Client: The site on my target, a VRR-NUC domain-containing protein, mixes oily side chains with charged ones. How does a nanobody cover the former without stranding the latter away from water?

The target: MLEKNIEAKVCGYARERGLLAYKFTSPAHAAVPDRLFILPGGRMFSGDILPGGRMFFCEFKRRGQKPTPAQEREHKRLRAYNVPVFVIDNVDDGLRMIDEMLASC

The starting nanobody: EVQLVESGGRLVRTGGSLRLSCAASGFGDRILYIGWFRQAPGKEREVVAAILWFFDVPWHADFVKGRFTISRDNAKNTVYLQMNSLKPEDTAVYYCAARVRISAIDYADYWGQGTQVTVSS

Folding the sequences together gives this model.
Amino acid sequence: MLEKNIEAKVCGYARERGLLAYKFTSPAHAAVPDRLFILPGGRMFSGDILPGGRMFFCEFKRRGQKPTPAQEREHKRLRAYNVPVFVIDNVDDGLRMIDEMLASC
Amino acid sequence: EVQLVESGGRLVRTGGSLRLSCAASGFGDRILYIGWFRQAPGKEREVVAAILWFFDVPWHADFVKGRFTISRDNAKNTVYLQMNSLKPEDTAVYYCAARVRISAIDYADYWGQGTQVTVSS
Repeated sequence: MLEKNIEAKVCGYARERGLLAYKFTSPAHAAVPDRLFILPGGRMFSGDILPGGRMFFCEFKRRGQKPTPAQEREHKRLRAYNVPVFVIDNVDDGLRMIDEMLASC
Repeated sequence: EVQLVESGGRLVRTGGSLRLSCAASGFGDRILYIGWFRQAPGKEREVVAAILWFFDVPWHADFVKGRFTISRDNAKNTVYLQMNSLKPEDTAVYYCAARVRISAIDYADYWGQGTQVTVSS
């Protein structure tokens, strides 16, 4: 399955559950992750165990494909700022990512 | 069925280092995350660090930034907390905890017994 098809299905799933799913680009930084996801507001839990904010990034890949060295470097930079970065190479894992981020609230 | 066992807490000097371990068993593939929490006398329990289990995505509280690192050993179902540059205010009982999926939409939290970390001046 092409990574664009995986991305489309995961983004659709996320939007159905109230997340924003923005295509992410930076003209000066070609290796940035493909998508920025923003979780819906209105957290009712007494504590937010993952309080790194309501956003995370996702890099979509064809099944079995890994991030390039440039992408890995950018993912490390983002994680150093406590921003979660996921690498997704299939639809089932992408749907699980959305469910788990919603469940972490 | 589910068990978390902490170890490694002890007395250390300011500026010292310590590594805590949490052995997890009985979880299967239902773990959402495993994390470290701490509670000092007279204070509320607070999250220190956590790791999403399936995706292996770590998170650290701002107050430990750069000093503590959560990690895991995939072969041993063990989670670690590497604690560097320790300060007296890090003195607390440290707990390992897991959030586990128990049905399609429900989660339960499981807690270890706690391990004491004391940082002397």

Consultant: We can compare variants with the reference, meaning the best design so far. Every structure and outcome here is computed, with nothing measured. Numbering runs sequentially along each chain, not by an antibody scheme, and all changes are in the nanobody.

Client: Framework Trp59 rests on target Leu50, Pro51 and Asn82, and CDR3 Tyr107 on target Ala103. Which way does binding move with W59M and Y107N?

Consultant: Downward: predicted binding deteriorates. No reliable pose emerges, so lost aromatic surface is only a plausible cause.

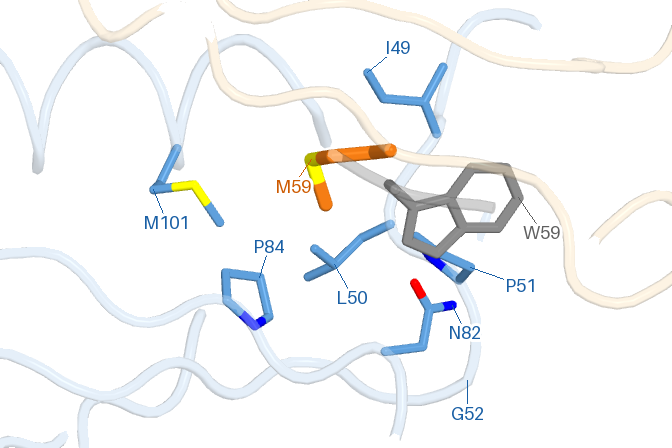
W59M is shown with the old side chain gray, the new one orange and target residues, including Leu50, Pro51 and Asn82, blue. Each close-up shows one of several predicted models, with close polar atoms joined by dashes; the text counts only contacts that most of the models share.

Client: In CDR2, Leu52 touches target Phe86, while Phe55 sits among target Phe86, Ile88, Asp93, Arg96, Met97 and Glu100. Are L52Y and F55K likely to reinforce the interaction?

Consultant: No, they are predicted to undermine it severely, and the nanobody has no dependable placement. Lysine probably pays heavily for bringing charge into a partly hydrophobic pocket, though the tyrosine may contribute.

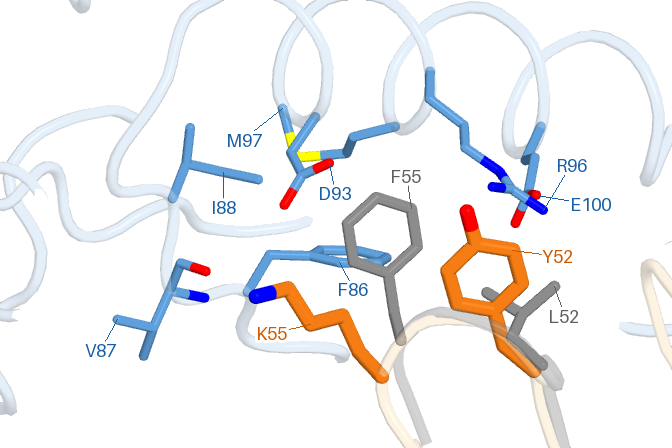
F55K and L52Y are shown with target Phe86, Ile88 and Met97.

Client: Are Y33T, L52G, F55V and A108Y likely to be harmful? Besides those CDR2 positions, they alter CDR1 Tyr33, which meets target Ile49, and CDR3 Ala108, which has no lasting contact.

Consultant: Yes, the predicted harm is large, with no trustworthy complex. Shrinking several contacting side chains together probably strips away packing.

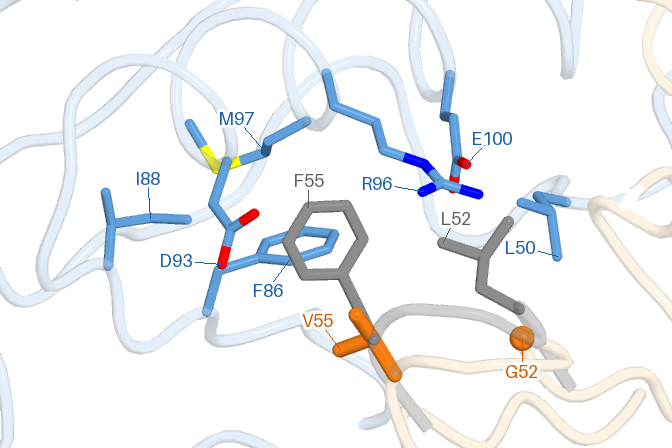
F55V and L52G are shown with target Leu50, Phe86 and Met97.

Client: CDR1 Leu32 lies against target Glu100 and Ala103. Where does binding go with L32Y, Y33V and F55Y?

Consultant: Sharply downward in the prediction, leaving the pose uncertain. Even an added hydroxyl may be unwelcome around the nanobody's Phe55, but that change isn't isolated.

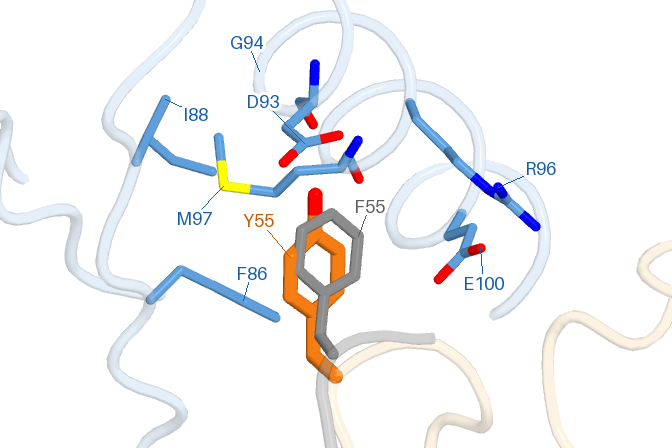
F55Y is shown with target Phe86, Ile88, Asp93 and Met97.

Client: CDR1 Asp29 only grazes target Arg96. Would D29S with Y33V, removing the ring beside target Ile49, strengthen the interaction?

Consultant: Yes, it is predicted to strengthen, and this becomes the reference. The pose shifts: nanobody Val33 meets target Phe45, Ala103 and Ser104, while nanobody Ser29 and Ile31 gain backbone hydrogen bonds to target Arg96. Some packing on target Ile49 and Pro84 goes. A smaller side chain, or less negative charge near an acidic helix, may let CDR1 settle closer.

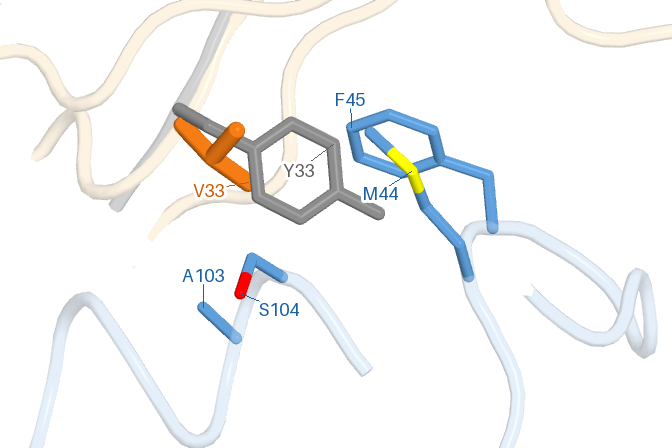
Y33V is shown with target Met44, Phe45, Ala103 and Ser104.

Client: Would V33I, F54R, A98I and Y107N hurt? CDR2 Phe54 leans on target Asp93 and Arg96, with a backbone hydrogen bond to Glu100. CDR3 Ala98 brushes target Phe45, and nanobody Tyr107 still meets target Ala103.

Consultant: Yes, binding is expected to suffer greatly, and no convincing arrangement appears. The isoleucines may crowd target Phe45, or the arginine may repel target Arg96.

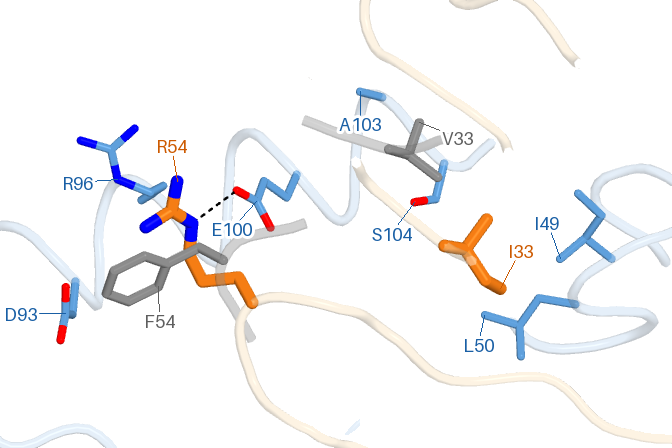
F54R and V33I are shown with target Asp93, Arg96, Ala103 and Ser104.

Client: What direction do I34V, F55V and I105G give? CDR1 Ile34 and CDR3 Ile105 have no regular target partner, while nanobody Phe55 still fills its pocket.

Consultant: Modelled binding falls steeply, without a credible pose. I suspect valine is too short to replace the ring, although the other changes could affect loop shape.

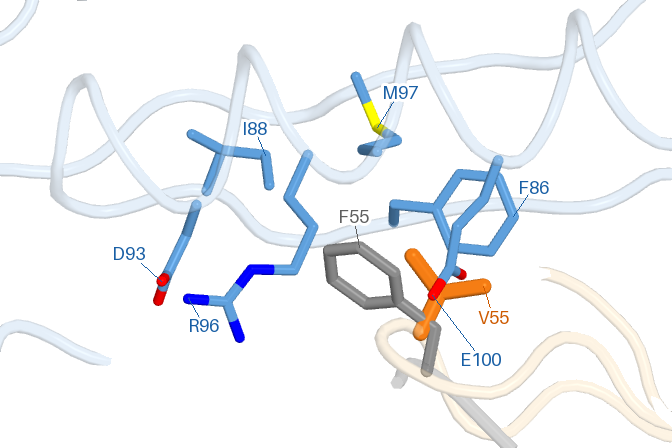
F55V is shown with target Phe86, Ile88 and Met97.

Client: Do I31E, L32W, F54Y and V57L reinforce binding? Nanobody Ile31 and Phe54 both engage target Arg96, nanobody Leu32 covers target Asp99, Glu100 and Ala103, and CDR2 Val57 skims target Phe86.

Consultant: No, computed binding is much weaker, and the placement is unresolved. Tryptophan may be too bulky against the helix, and glutamate may be repelled by its acids.

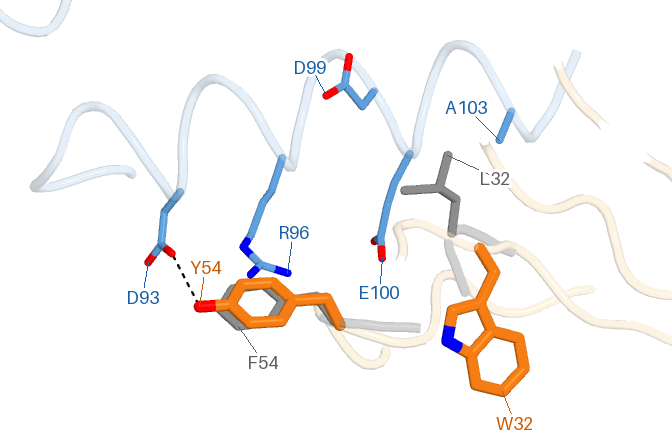
F54Y and L32W are shown with target Asp93, Arg96, Asp99, Glu100 and Ala103.

Client: Are L32G and Y107E damaging? Both old side chains touch target Ala103.

Consultant: Yes, very damaging by prediction, with no pose to rely on. Glycine removes the packing side chain and glutamate replaces a ring with a charge, so either could loosen the hold on this helix.

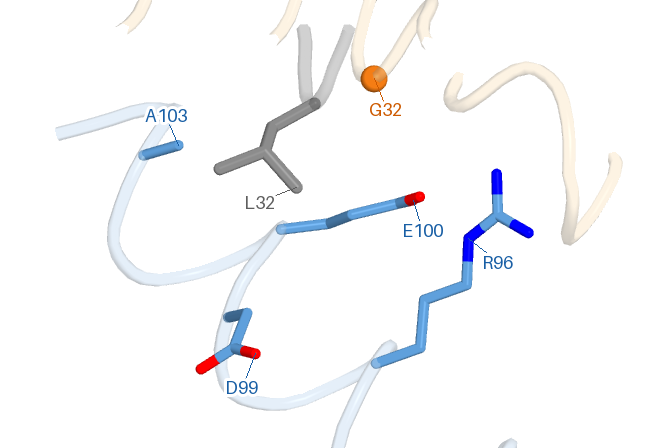
L32G is shown with target Arg96, Asp99, Glu100 and Ala103.

Client: Nanobody Val33 and CDR3 Asp109 both contact target Phe45. How does binding respond to V33W and D109L?

Consultant: It is predicted to deteriorate greatly, and no clear complex results. Tryptophan probably overfills the space valine occupies, though the leucine may share the blame.

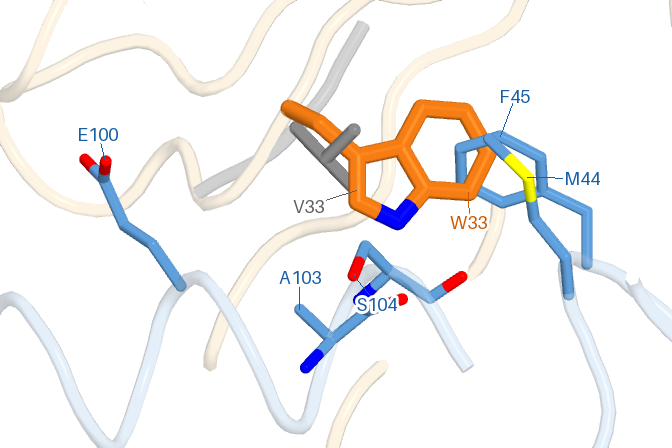
V33W is shown with target Phe45, Ala103 and Ser104.

Client: Is the interaction reinforced by F54Q, V57Y, R99K and I105G? Nanobody Phe54 lies on target Asp93 and Arg96, and nanobody Val57 hardly reaches target Phe86. CDR3 Arg99 hydrogen-bonds to the target backbone at Arg43 and Ala103 and packs against Phe45 and Ala103.

Consultant: Yes, the prediction is stronger binding, making this the reference. In a shifted pose, nanobody Gln54 hydrogen-bonds to target Asp93. Nanobody Tyr57 covers target Pro84 and Phe86 and bonds to the backbone of target Asn82. Nanobody Lys99 keeps only the packing on target Phe45, nanobody Gly105 makes no steady contact, and nanobody Ile102 now reaches the helix as its neighbour Arg101 loses a salt bridge to target Asp99. Glutamine plausibly suits the charged rim and tyrosine adds reach, but neither can be credited alone.

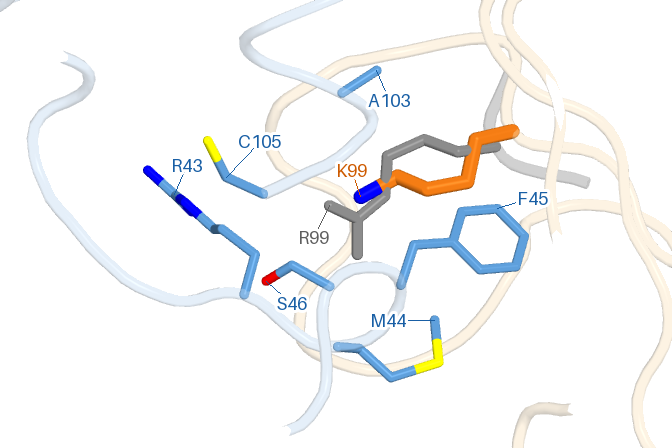
R99K is shown with target Arg43, Phe45 and Ala103.

Client: Are R30S and I102K likely to do harm? CDR1 Arg30 has no stable contact, while CDR3 Ile102 rests on target Asp99, Leu102 and Ala103.

Consultant: Yes, predicted binding weakens. The pose moves and neither new residue holds the target, although nanobody Arg101 regains its salt bridge. That apparently fails to repay the lost hydrophobic packing.

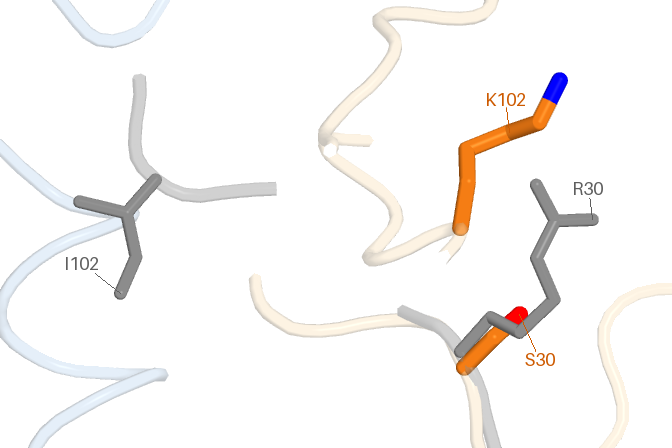
The nanobody changes I102K and R30S are shown in close-up.

Client: Which way do G28T, D56G and A108W take binding? CDR1 Gly28 and CDR2 Asp56 lack steady contacts, and CDR3 Ala108 just brushes target Phe45.

Consultant: Upward: modelled binding improves, and this is the new reference. Nanobody Trp108 and Val47 pack against target Ile49, nanobody Leu52 gains target Pro51, and nanobody Lys99 bonds to the backbone of target Ala103. Covering the oily loop with a large ring is the likeliest reason, though the other changes, still out of contact, could act through loop shape.

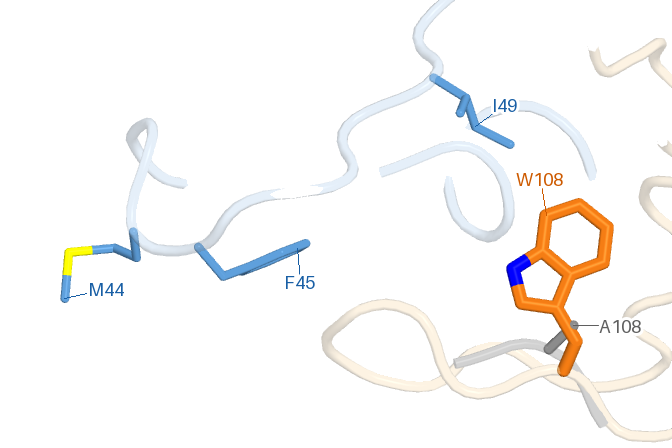
A108W is shown with target Met44, Phe45 and Ile49.

Client: Would W53Y, F55L, W59L and S103G tighten the interaction? Beside the pocket-filling Phe55, nanobody Trp53 grazes target Arg96 and Glu100. Nanobody Trp59 now lies on target Ile49, and CDR3 Ser103 skims target Cys105.

Consultant: No, it is expected to weaken greatly. Nanobody Leu55 loses the ring's packing on target Ile88 and Glu100, and nanobody Ser29 loses its bond to target Arg96. Nanobody Leu59 touches target Ile49 and Leu50, and the other new residues make little or no contact. An underfilled pocket is a reasonable inference.

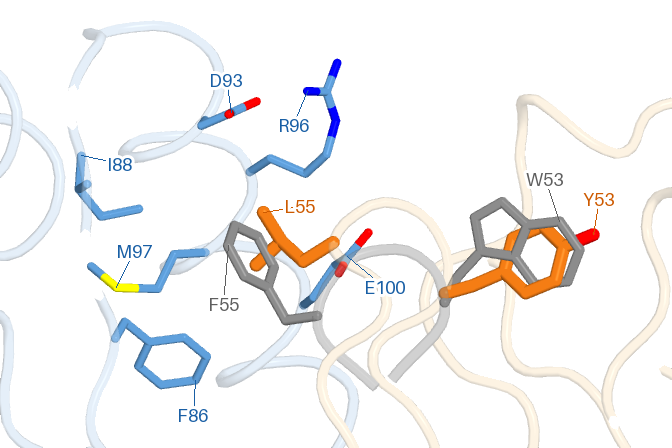
F55L and W53Y are shown with target Phe86, Ile88, Arg96 and Glu100.

Client: Are Y57R and I102R harmful? Nanobody Tyr57 now covers target Pro51, Pro84 and Phe86 and hydrogen-bonds to target Arg79 and the Val85 backbone. Nanobody Ile102 remains on the helix.

Consultant: Yes, they are predicted to harm binding. Nanobody Arg57 retains only target Pro84. Nanobody Arg102 keeps some packing and forms a salt bridge with target Asp99, but approaches target Arg17. Lost tyrosine contacts and charge repulsion probably outweigh that bridge.

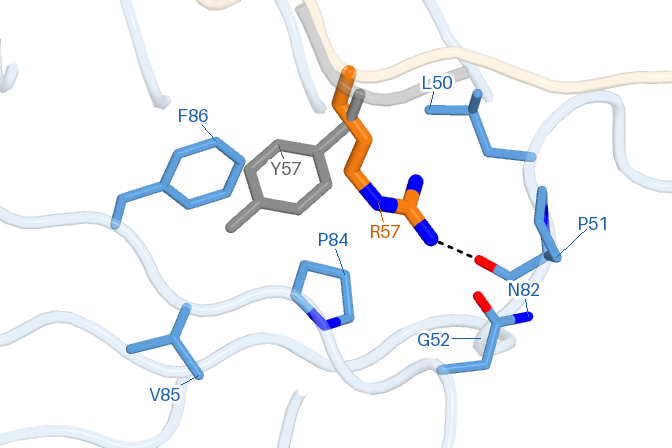
Y57R is shown with target Pro51, Pro84, Val85 and Phe86.

Client: What happens to binding when F55V and I102V shorten the side chains in the pocket and on the helix?

Consultant: Computed binding drops steeply. Nanobody Val55 keeps its backbone bond but packs only against target Phe86 and Met97, and nanobody Val102 misses target Ala103. Hydrophobicity without enough reach appears insufficient.

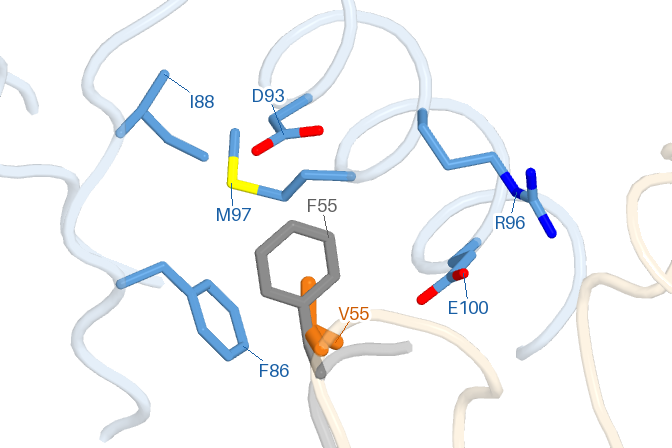
F55V is shown with target Phe86, Ile88, Asp93, Arg96 and Met97.

Client: Which design comes out best overall?

Consultant: The one carrying G28T, D29S, Y33V, F54Q, D56G, V57Y, R99K, I105G and A108W. It is predicted to bind far better than the start, with a confidently modelled interface.

Its sequence: EVQLVESGGRLVRTGGSLRLSCAASGFTSRILVIGWFRQAPGKEREVVAAILWQFGYPWHADFVKGRFTISRDNAKNTVYLQMNSLKPEDTAVYYCAAKVRISAGDYWDYWGQGTQVTVSS

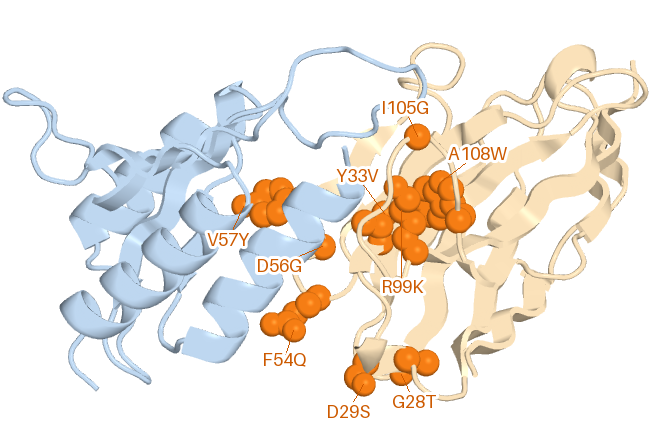
The whole final complex is shown with the target pale blue, the nanobody pale orange and side chains that differ from the start as orange spheres.

Client: So what does this target want from a binder?

Consultant: The predictions favor phenylalanine at nanobody position 55, between the target's Phe86 strand and Met97 helix. Around it, they favor a neutral hydrogen-bonding side chain at 54 and a tyrosine at 57 that both packs and bonds. Along the helix, they favor the nanobody's aliphatic Leu32, Val33 and Ile102, with CDR1 backbone bonds to target Arg96. Nanobody Val47, Trp59 and Trp108 supply hydrophobic cover for target Ile49.

They argue against replacing nanobody Phe55, even with leucine or tyrosine, against glycine or large rings at 32, against tryptophan at 33, and against positive charge at 54, 57 or 102. Every variant combines changes, so these preferences remain inferences.